# An antibody against interferon regulatory factor 1

The binder, an antibody Fv, covers a surface rich in lysine and arginine: a long loop, its neighbouring strands and part of a helix. This surface belongs to interferon regulatory factor 1 from Osteoglossocephalai. Every structure and binding outcome here is computed, with no experimental measurement behind it.

Target sequence: MPSSRTRLRPWLEQKIESKSIPGLTWVDKGNKMFAIPWKHAARHGWEMDTDARIFMQWAVHTGKFKPGVTEPDPKTWKANFRSALNSLPDIKQVKDKSINKGSQAIRVYRMLEEVPKKKGTQPCLCSSF

Starting design: VH: EVQLVESGGGLVQPGGSLRLSCAASGFTLSDSQMHWVRQAPGKGLEWVASILARSNLTSYADSVKGRFTISADTSKNTAYLQMNSLRAEDTAVYYCARQQSSKDSSGYDTGPFDYWGQGTLVTVSS VL: DIQMTQSPSSLSASVGDRVTITCRASQSIGDDLAWYQQKPGKAPKLLIYSASTLQSGVPSRFSGSRSGTDFTLTISSLQPEDFATYYCQQSEDDDTFGQGTKVEIK

Predicted complex (target, then binder):
Amino acid sequence: MPSSRTRLRPWLEQKIESKSIPGLTWVDKGNKMFAIPWKHAARHGWEMDTDARIFMQWAVHTGKFKPGVTEPDPKTWKANFRSALNSLPDIKQVKDKSINKGSQAIRVYRMLEEVPKKKGTQPCLCSSF
Amino acid sequence: EVQLVESGGGLVQPGGSLRLSCAASGFTLSDSQMHWVRQAPGKGLEWVASILARSNLTSYADSVKGRFTISADTSKNTAYLQMNSLRAEDTAVYYCARQQSSKDSSGYDTGPFDYWGQGTLVTVSS
Amino acid sequence: DIQMTQSPSSLSASVGDRVTITCRASQSIGDDLAWYQQKPGKAPKLLIYSASTLQSGVPSRFSGSRSGTDFTLTISSLQPEDFATYYCQQSEDDDTFGQGTKVEIK
Repeated sequence: MPSSRTRLRPWLEQKIESKSIPGLTWVDKGNKMFAIPWKHAARHGWEMDTDARIFMQWAVHTGKFKPGVTEPDPKTWKANFRSALNSLPDIKQVKDKSINKGSQAIRVYRMLEEVPKKKGTQPCLCSSF
Repeated sequence: EVQLVESGGGLVQPGGSLRLSCAASGFTLSDSQMHWVRQAPGKGLEWVASILARSNLTSYADSVKGRFTISADTSKNTAYLQMNSLRAEDTAVYYCARQQSSKDSSGYDTGPFDYWGQGTLVTVSS
Repeated sequence: DIQMTQSPSSLSASVGDRVTITCRASQSIGDDLAWYQQKPGKAPKLLIYSASTLQSGVPSRFSGSRSGTDFTLTISSLQPEDFATYYCQQSEDDDTFGQGTKVEIK
């Protein structure tokens, strides 16, 4: 993997601040709580270009999707993104503020105090210089 | 003590309307996510709608979207389900349920539906 | 897109038997699974949440466990009052109920 790509948490902060993805926004910026639209692909009115945009952009960022080359797979993109979020020790879903079902499903997450990187483990190739 | 009491069910013709109420006591309704779940005779449980009143968020199952409206009146500590354009397939017992809340302000460890009302029967028939 | 497969759809057992009901998730849901009991004409009652945590007031003969994406409800010694339909529910993504398991006493 290229060592220079942005990791998930700072990548998310950039996406939220850019306001380029509809529904991806701070809901309580002081507590670092943000919302991600979470509509299921089988729901009426679901559109890949908007409802899967963050999942697609993460798939492009990680090399899992190459527009015009590989076939779109929004279900896999969403599952991979959910798995990536769930692996972070410093981002947690705020279930009391989330509706995880239906045509208007939305997840609220909170960014916690950042966990220090491990020392002496395999070097992070994201910054090879 | 937490209690949920549904009311407003009855017999209605296809195309008709009903409003269901879910009176809550023993907790503040706007502090919890509230749900309507229905069960057709002899069938399993089907989620219908959810509301987070404090955040003005609602969500619906595809089978009812555009016909049903979930709402809450926090001054009466009551949730509602306005059901319009009723169809025979809407015949069911309708339950309201509370989603278990986090015990602290974190909200991280909420659980499933810890309290349910007894249900109110809606029959849609000519 | 998390599919829940609950099995069996029904079973018959004698008082005193050990009864096991399974729900399998198509994707990891961590411990976000609950079990409900529903008796005829009654509302569902929460038995177990977070896969294995017993709700207050539920008899200790009920237990829940997880192995990966397989979740199990166990009744260690079936009692006459345990005749009911049991449902699982996942709450990780697009909350879904299992189709139910009807437990009948022989």

Numbering runs sequentially along each chain. Each step is compared with the parent sequence, the best design so far, which stays in place unless a variant beats it.

## The third loops and their neighbours

Step 1. Heavy-chain Y108 lies against target K92 and V94, and heavy-chain T110 against target K95 and D96. Light-chain D93 hydrogen-bonds to target W38 and pairs with K78 and R82. Would you expect Y108W, T110N and D93H together to help engagement?

Prediction: No, engagement seems about the same. The pose shifts, W108 meets target Q93, and N110 and H93 only graze the target. New hydrogen bonds from CDR-H1 may offset the lost salt bridges.

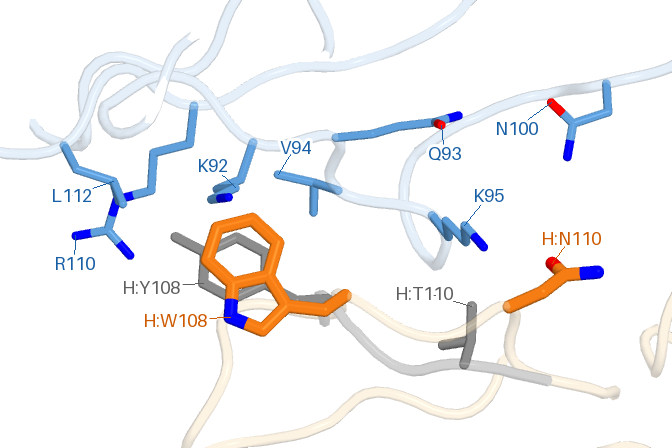
Heavy-chain Y108W and T110N near target K92, Q93, V94 and K95, with old side chains gray, new ones orange and target residues blue. The close-ups each come from a single predicted structure, whose polar contacts are dashed; the text counts only contacts that most of the models share.

Step 2. Heavy-chain S102 bonds through its backbone to target D96, near heavy-chain Y108 on target K92 and V94. Light-chain D94 pairs with target R43 and contacts H40, N100 and G102. Should S102N, Y108Q and D94Q be considered a gain-of-binding combination?

Prediction: No, it loses heavily. No reliable arrangement of the complex emerges. Removing an acid and an aromatic ring may both cost something, but their effects cannot be separated.

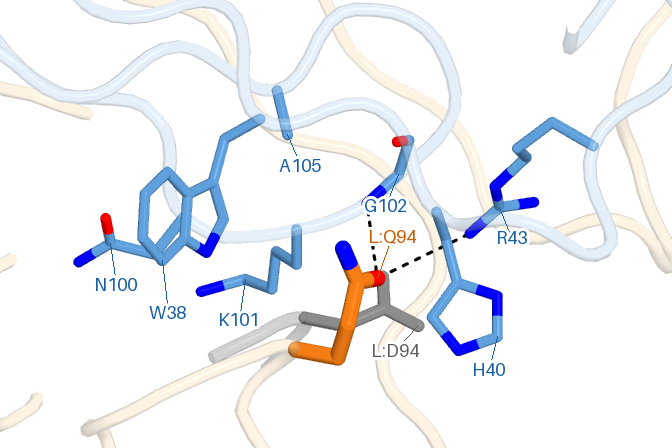
Light-chain D94Q near target H40, R43, N100 and K101.

Step 3. Heavy-chain S50 grazes target I99 and K101, heavy-chain S106 grazes V94, and heavy-chain Y108 rests on K92 and V94. What do S50E, S106T and Y108F do to affinity?

Prediction: They lower it sharply. The binder cannot be placed with confidence, leaving no contacts to explain why.

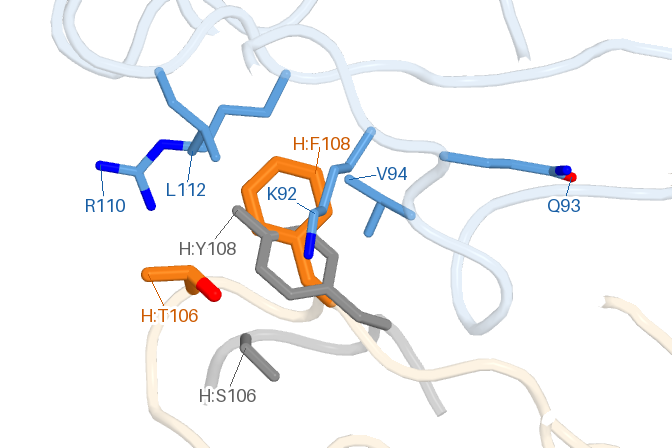
Heavy-chain Y108F and S106T near target K92, Q93 and V94.

Step 4. Heavy-chain Q99 brushes target K101, heavy-chain G111 has no lasting contact, and light-chain D94 pairs with target R43. Are Q99Y, G111V and D94E bad news for binding?

Prediction: No, binding rises, and this becomes the parent sequence. In a shifted pose, Y99 rests against target K95 and D96, E94 forms a salt bridge with target K101, and V111 makes no steady contact. A broad ring and a longer acid plausibly suit this lysine-rich loop, though no mutation can take sole credit.

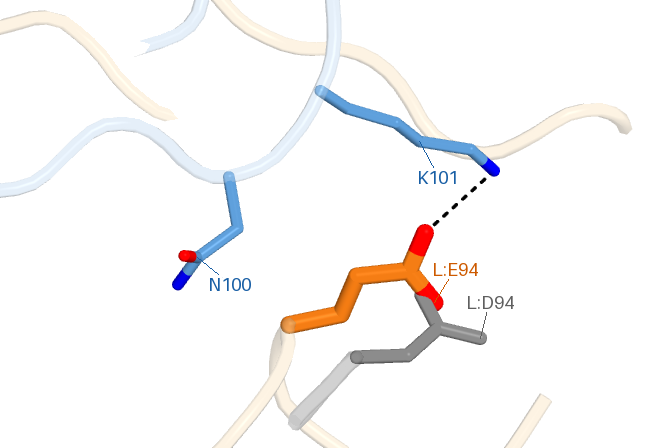
Light-chain D94E near target N100 and K101, with the old binder laid onto the new pose.

## The heavy-chain rim

Step 5. Heavy-chain S55, in CDR-H2, has no steady target contact. Would you expect S55Y to help engagement?

Prediction: No, it should hinder it. The tyrosine finds no partner either, so contacts do not explain the loss.

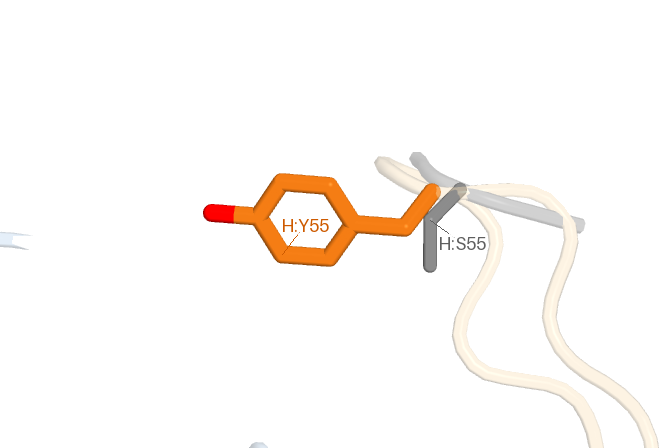
Heavy-chain S55Y, with no target residue close enough to draw.

Step 6. Heavy-chain S32, in CDR-H1, also stays clear of the target. Is S32Y a gain-of-binding variant?

Prediction: No, it loses a great deal. Y32 makes no lasting contact, but the pose shifts and heavy-chain S59 and D62 lose contacts with target K101. The bulky ring may disturb the binder's own loops.

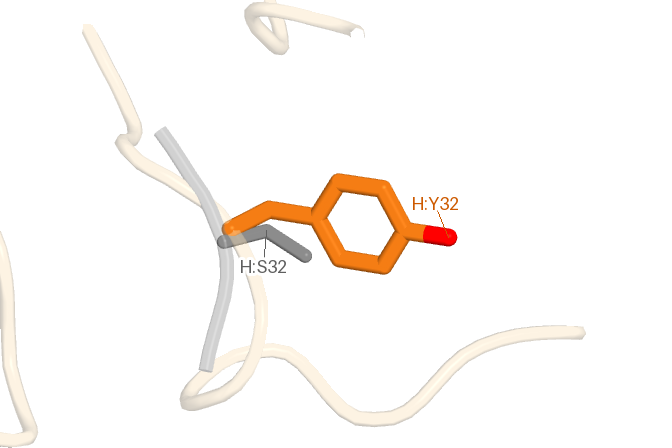
Heavy-chain S32Y, with no target residue near enough to show.

## The light-chain loops

Step 7. Light-chain S91, in CDR-L3, sits against target K95. What does S91D do to affinity?

Prediction: It lowers it. D91 gains a salt bridge to target K101 and a backbone hydrogen bond to N100, but leaves K95 as the pose shifts. The new charge pair apparently fails to repay that rearrangement.

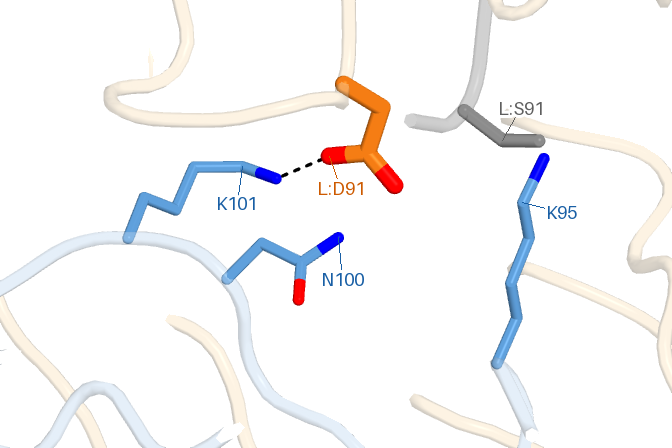
Light-chain S91D near target K95, N100 and K101.

Step 8. Light-chain D32, in CDR-L1, forms a salt bridge with target K95. Is D32E bad news for binding?

Prediction: No, it is roughly neutral, and is not kept. E32 hydrogen-bonds to target Q93 instead. New backbone bonds from light-chain S91 and D93 to K95 may compensate.

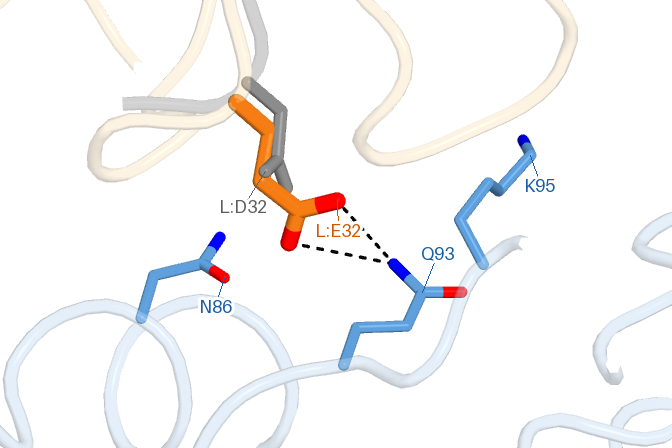
Light-chain D32E near target N86, Q93 and K95.

Step 9. Light-chain E92 pairs with target R82 and R107 and hydrogen-bonds to N86. Would you expect E92Y to help engagement?

Prediction: No, it should weaken it. Tyrosine still hydrogen-bonds to R82 and N86, but the salt bridges disappear, and light-chain Q27 and S28 let go of R82. These arginines seem to want a negative charge.

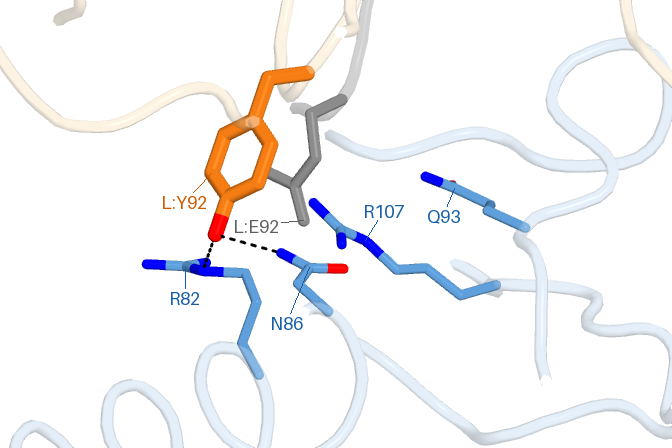
Light-chain E92Y near target R82, N86 and R107.

## Both chains along the long loop and its flanks

Step 10. Heavy-chain S101 hydrogen-bonds to target D96, light-chain S91 touches K95, and light-chain E94 pairs with target K101. Should S101Y, S91D and E94N count as a gain of binding?

Prediction: No, the loss is large, and no dependable pose emerges. S91D is already unfavourable alone; replacing the small hydrogen-bonding S101 and the acidic E94 may add to the damage.

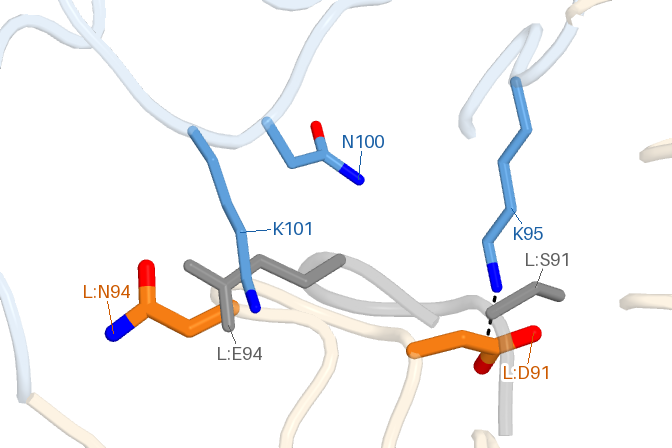
Light-chain E94N and S91D near target K95, N100 and K101.

Step 11. Heavy-chain S50 and T58 skim target I99, with T58 also brushing K101. Heavy-chain Y108 now lies against target M33 and R110. What do S50F, T58I and Y108F do to affinity?

Prediction: They lower it. F50 reaches I99, I58 has no steady contact, and F108 meets target K92, V94 and R110. In the shifted pose, heavy-chain L52 loses target K97 and I99, so the new packing may merely displace the old.

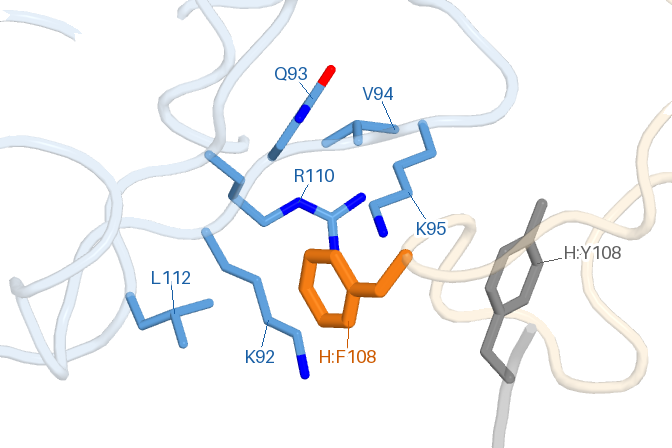
Heavy-chain Y108F near target K92, V94 and R110, with the old binder laid onto the new pose.

Step 12. Heavy-chain L57 contacts target Q104 and I106, light-chain S91 touches K95, and light-chain D93 pairs with R107. Are L57Y, S91Q and D93Y bad news?

Prediction: Yes, binding suffers badly, and the binder's placement becomes uncertain. Each side chain grows, so crowding is possible, but no single cause is isolated.

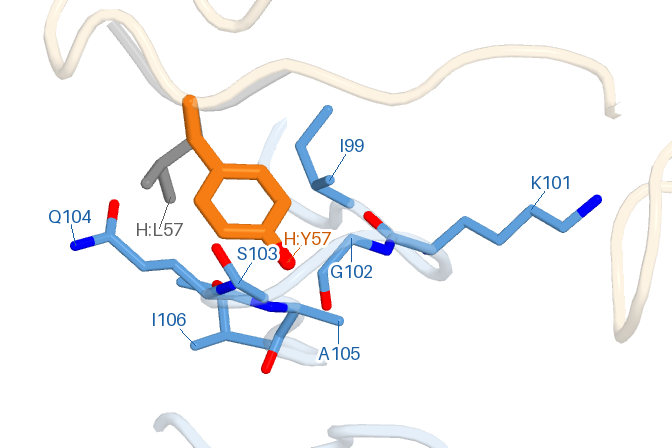
Heavy-chain L57Y near target I99, Q104 and I106, with the variant laid onto the earlier design's pose.

Step 13. Light-chain S91 rests against target K95. Would you expect the hydrophobic S91L to help engagement?

Prediction: No, it should hinder it. Leucine only brushes target N100, and the pose moves. Since aspartate also fares worse, this position probably favors a small side chain.

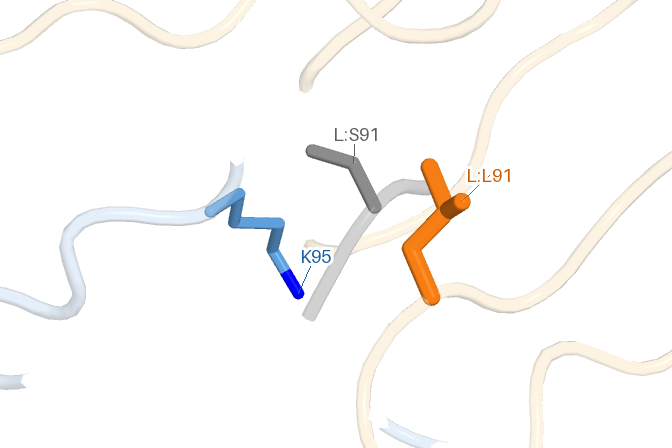
Light-chain S91L near target K95.

Step 14. Heavy-chain Y108 contacts target M33 and R110. Light-chain S28 bonds through its backbone to target R82, and light-chain E92 pairs with R82 and R107. Do Y108W, S28P and E92L make a gain-of-binding variant?

Prediction: No, they lose binding by a wide margin. W108 keeps the same partners, but P28 loses contact and L92 retains only target N86 and Q93. The missing charge may contribute, as in step 9.

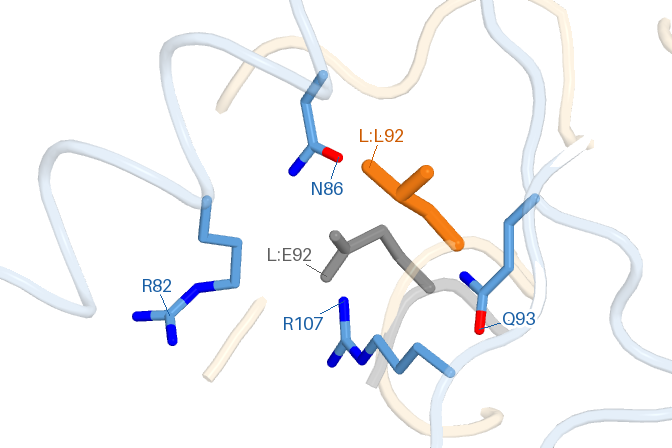
Light-chain E92L near target R82, N86, Q93 and R107.

## The heavy-chain loops

Step 15. Heavy-chain F113, at the base of CDR-H3, has no steady target contact. What does F113Y do to affinity?

Prediction: It raises it, and this becomes the parent sequence. Y113 also stays off the target, so contacts do not explain the gain. Its hydroxyl might help support the loop.

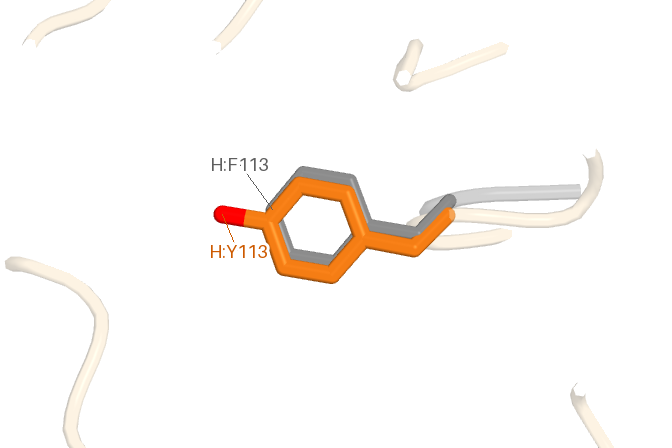
Heavy-chain F113Y, with no target residue close enough to draw.

Step 16. Heavy-chain L52, in CDR-H2, lies against target K97 and I99. Is L52V bad news for binding?

Prediction: Yes, binding suffers. Valine keeps both partners, but its shorter side chain may fit them less snugly. Heavy-chain Y108 also trades target M33 for L112.

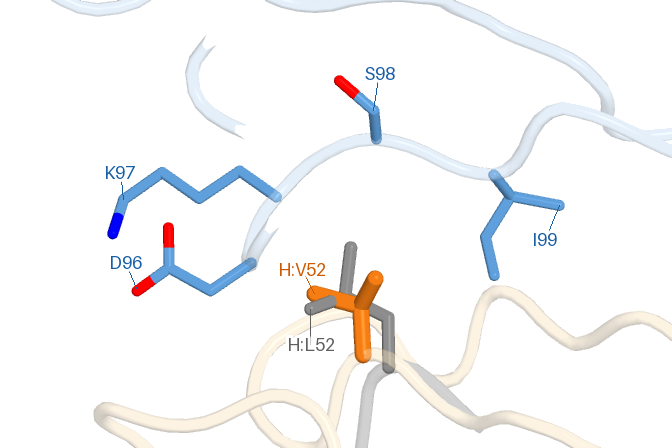
Heavy-chain L52V near target D96, K97, S98 and I99.

## The whole interface

The best design comes from step 15 and carries heavy-chain Q99Y, G111V and F113Y with light-chain D94E. It is predicted to bind far better than the start, with moderate confidence in the modelled interface.

Final design: VH: EVQLVESGGGLVQPGGSLRLSCAASGFTLSDSQMHWVRQAPGKGLEWVASILARSNLTSYADSVKGRFTISADTSKNTAYLQMNSLRAEDTAVYYCARYQSSKDSSGYDTVPYDYWGQGTLVTVSS VL: DIQMTQSPSSLSASVGDRVTITCRASQSIGDDLAWYQQKPGKAPKLLIYSASTLQSGVPSRFSGSRSGTDFTLTISSLQPEDFATYYCQQSEDEDTFGQGTKVEIK

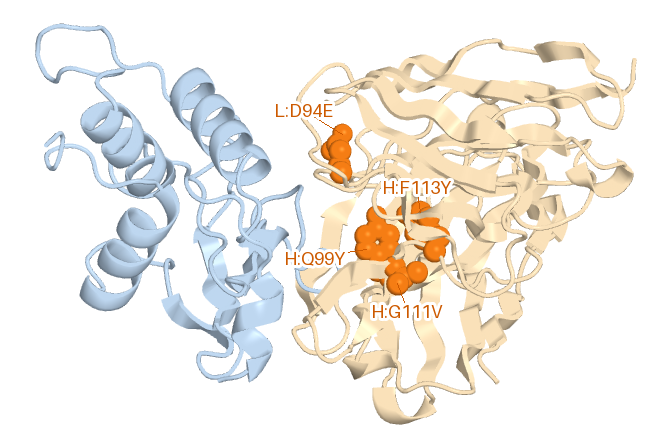
The final complex, with the target pale blue, the binder pale orange and side chains that differ from the start as orange spheres.

What does this target want? The predictions favor acids facing its basic residues, most clearly light-chain E92 at target R82 and R107. Light-chain D93 and E94 also pair with target R107 and K101, though neither is tested alone. At light-chain position 32, either acid serves.

Along the target's long loop, the favored design places heavy-chain Y99 against K95 and D96, hydrogen-bonds to D96 through heavy-chain S101 and T110, and covers K97 and I99 with heavy-chain L52, where leucine beats valine. Heavy-chain Y108 lies on target M33 and R110, and tyrosine is preferred at heavy-chain position 113, away from the target.

The predictions argue against enlarging light-chain S91, removing the charge of light-chain E92, or putting tyrosine in place of heavy-chain S32 or S55. A new contact is worth little if it dislodges those already in place.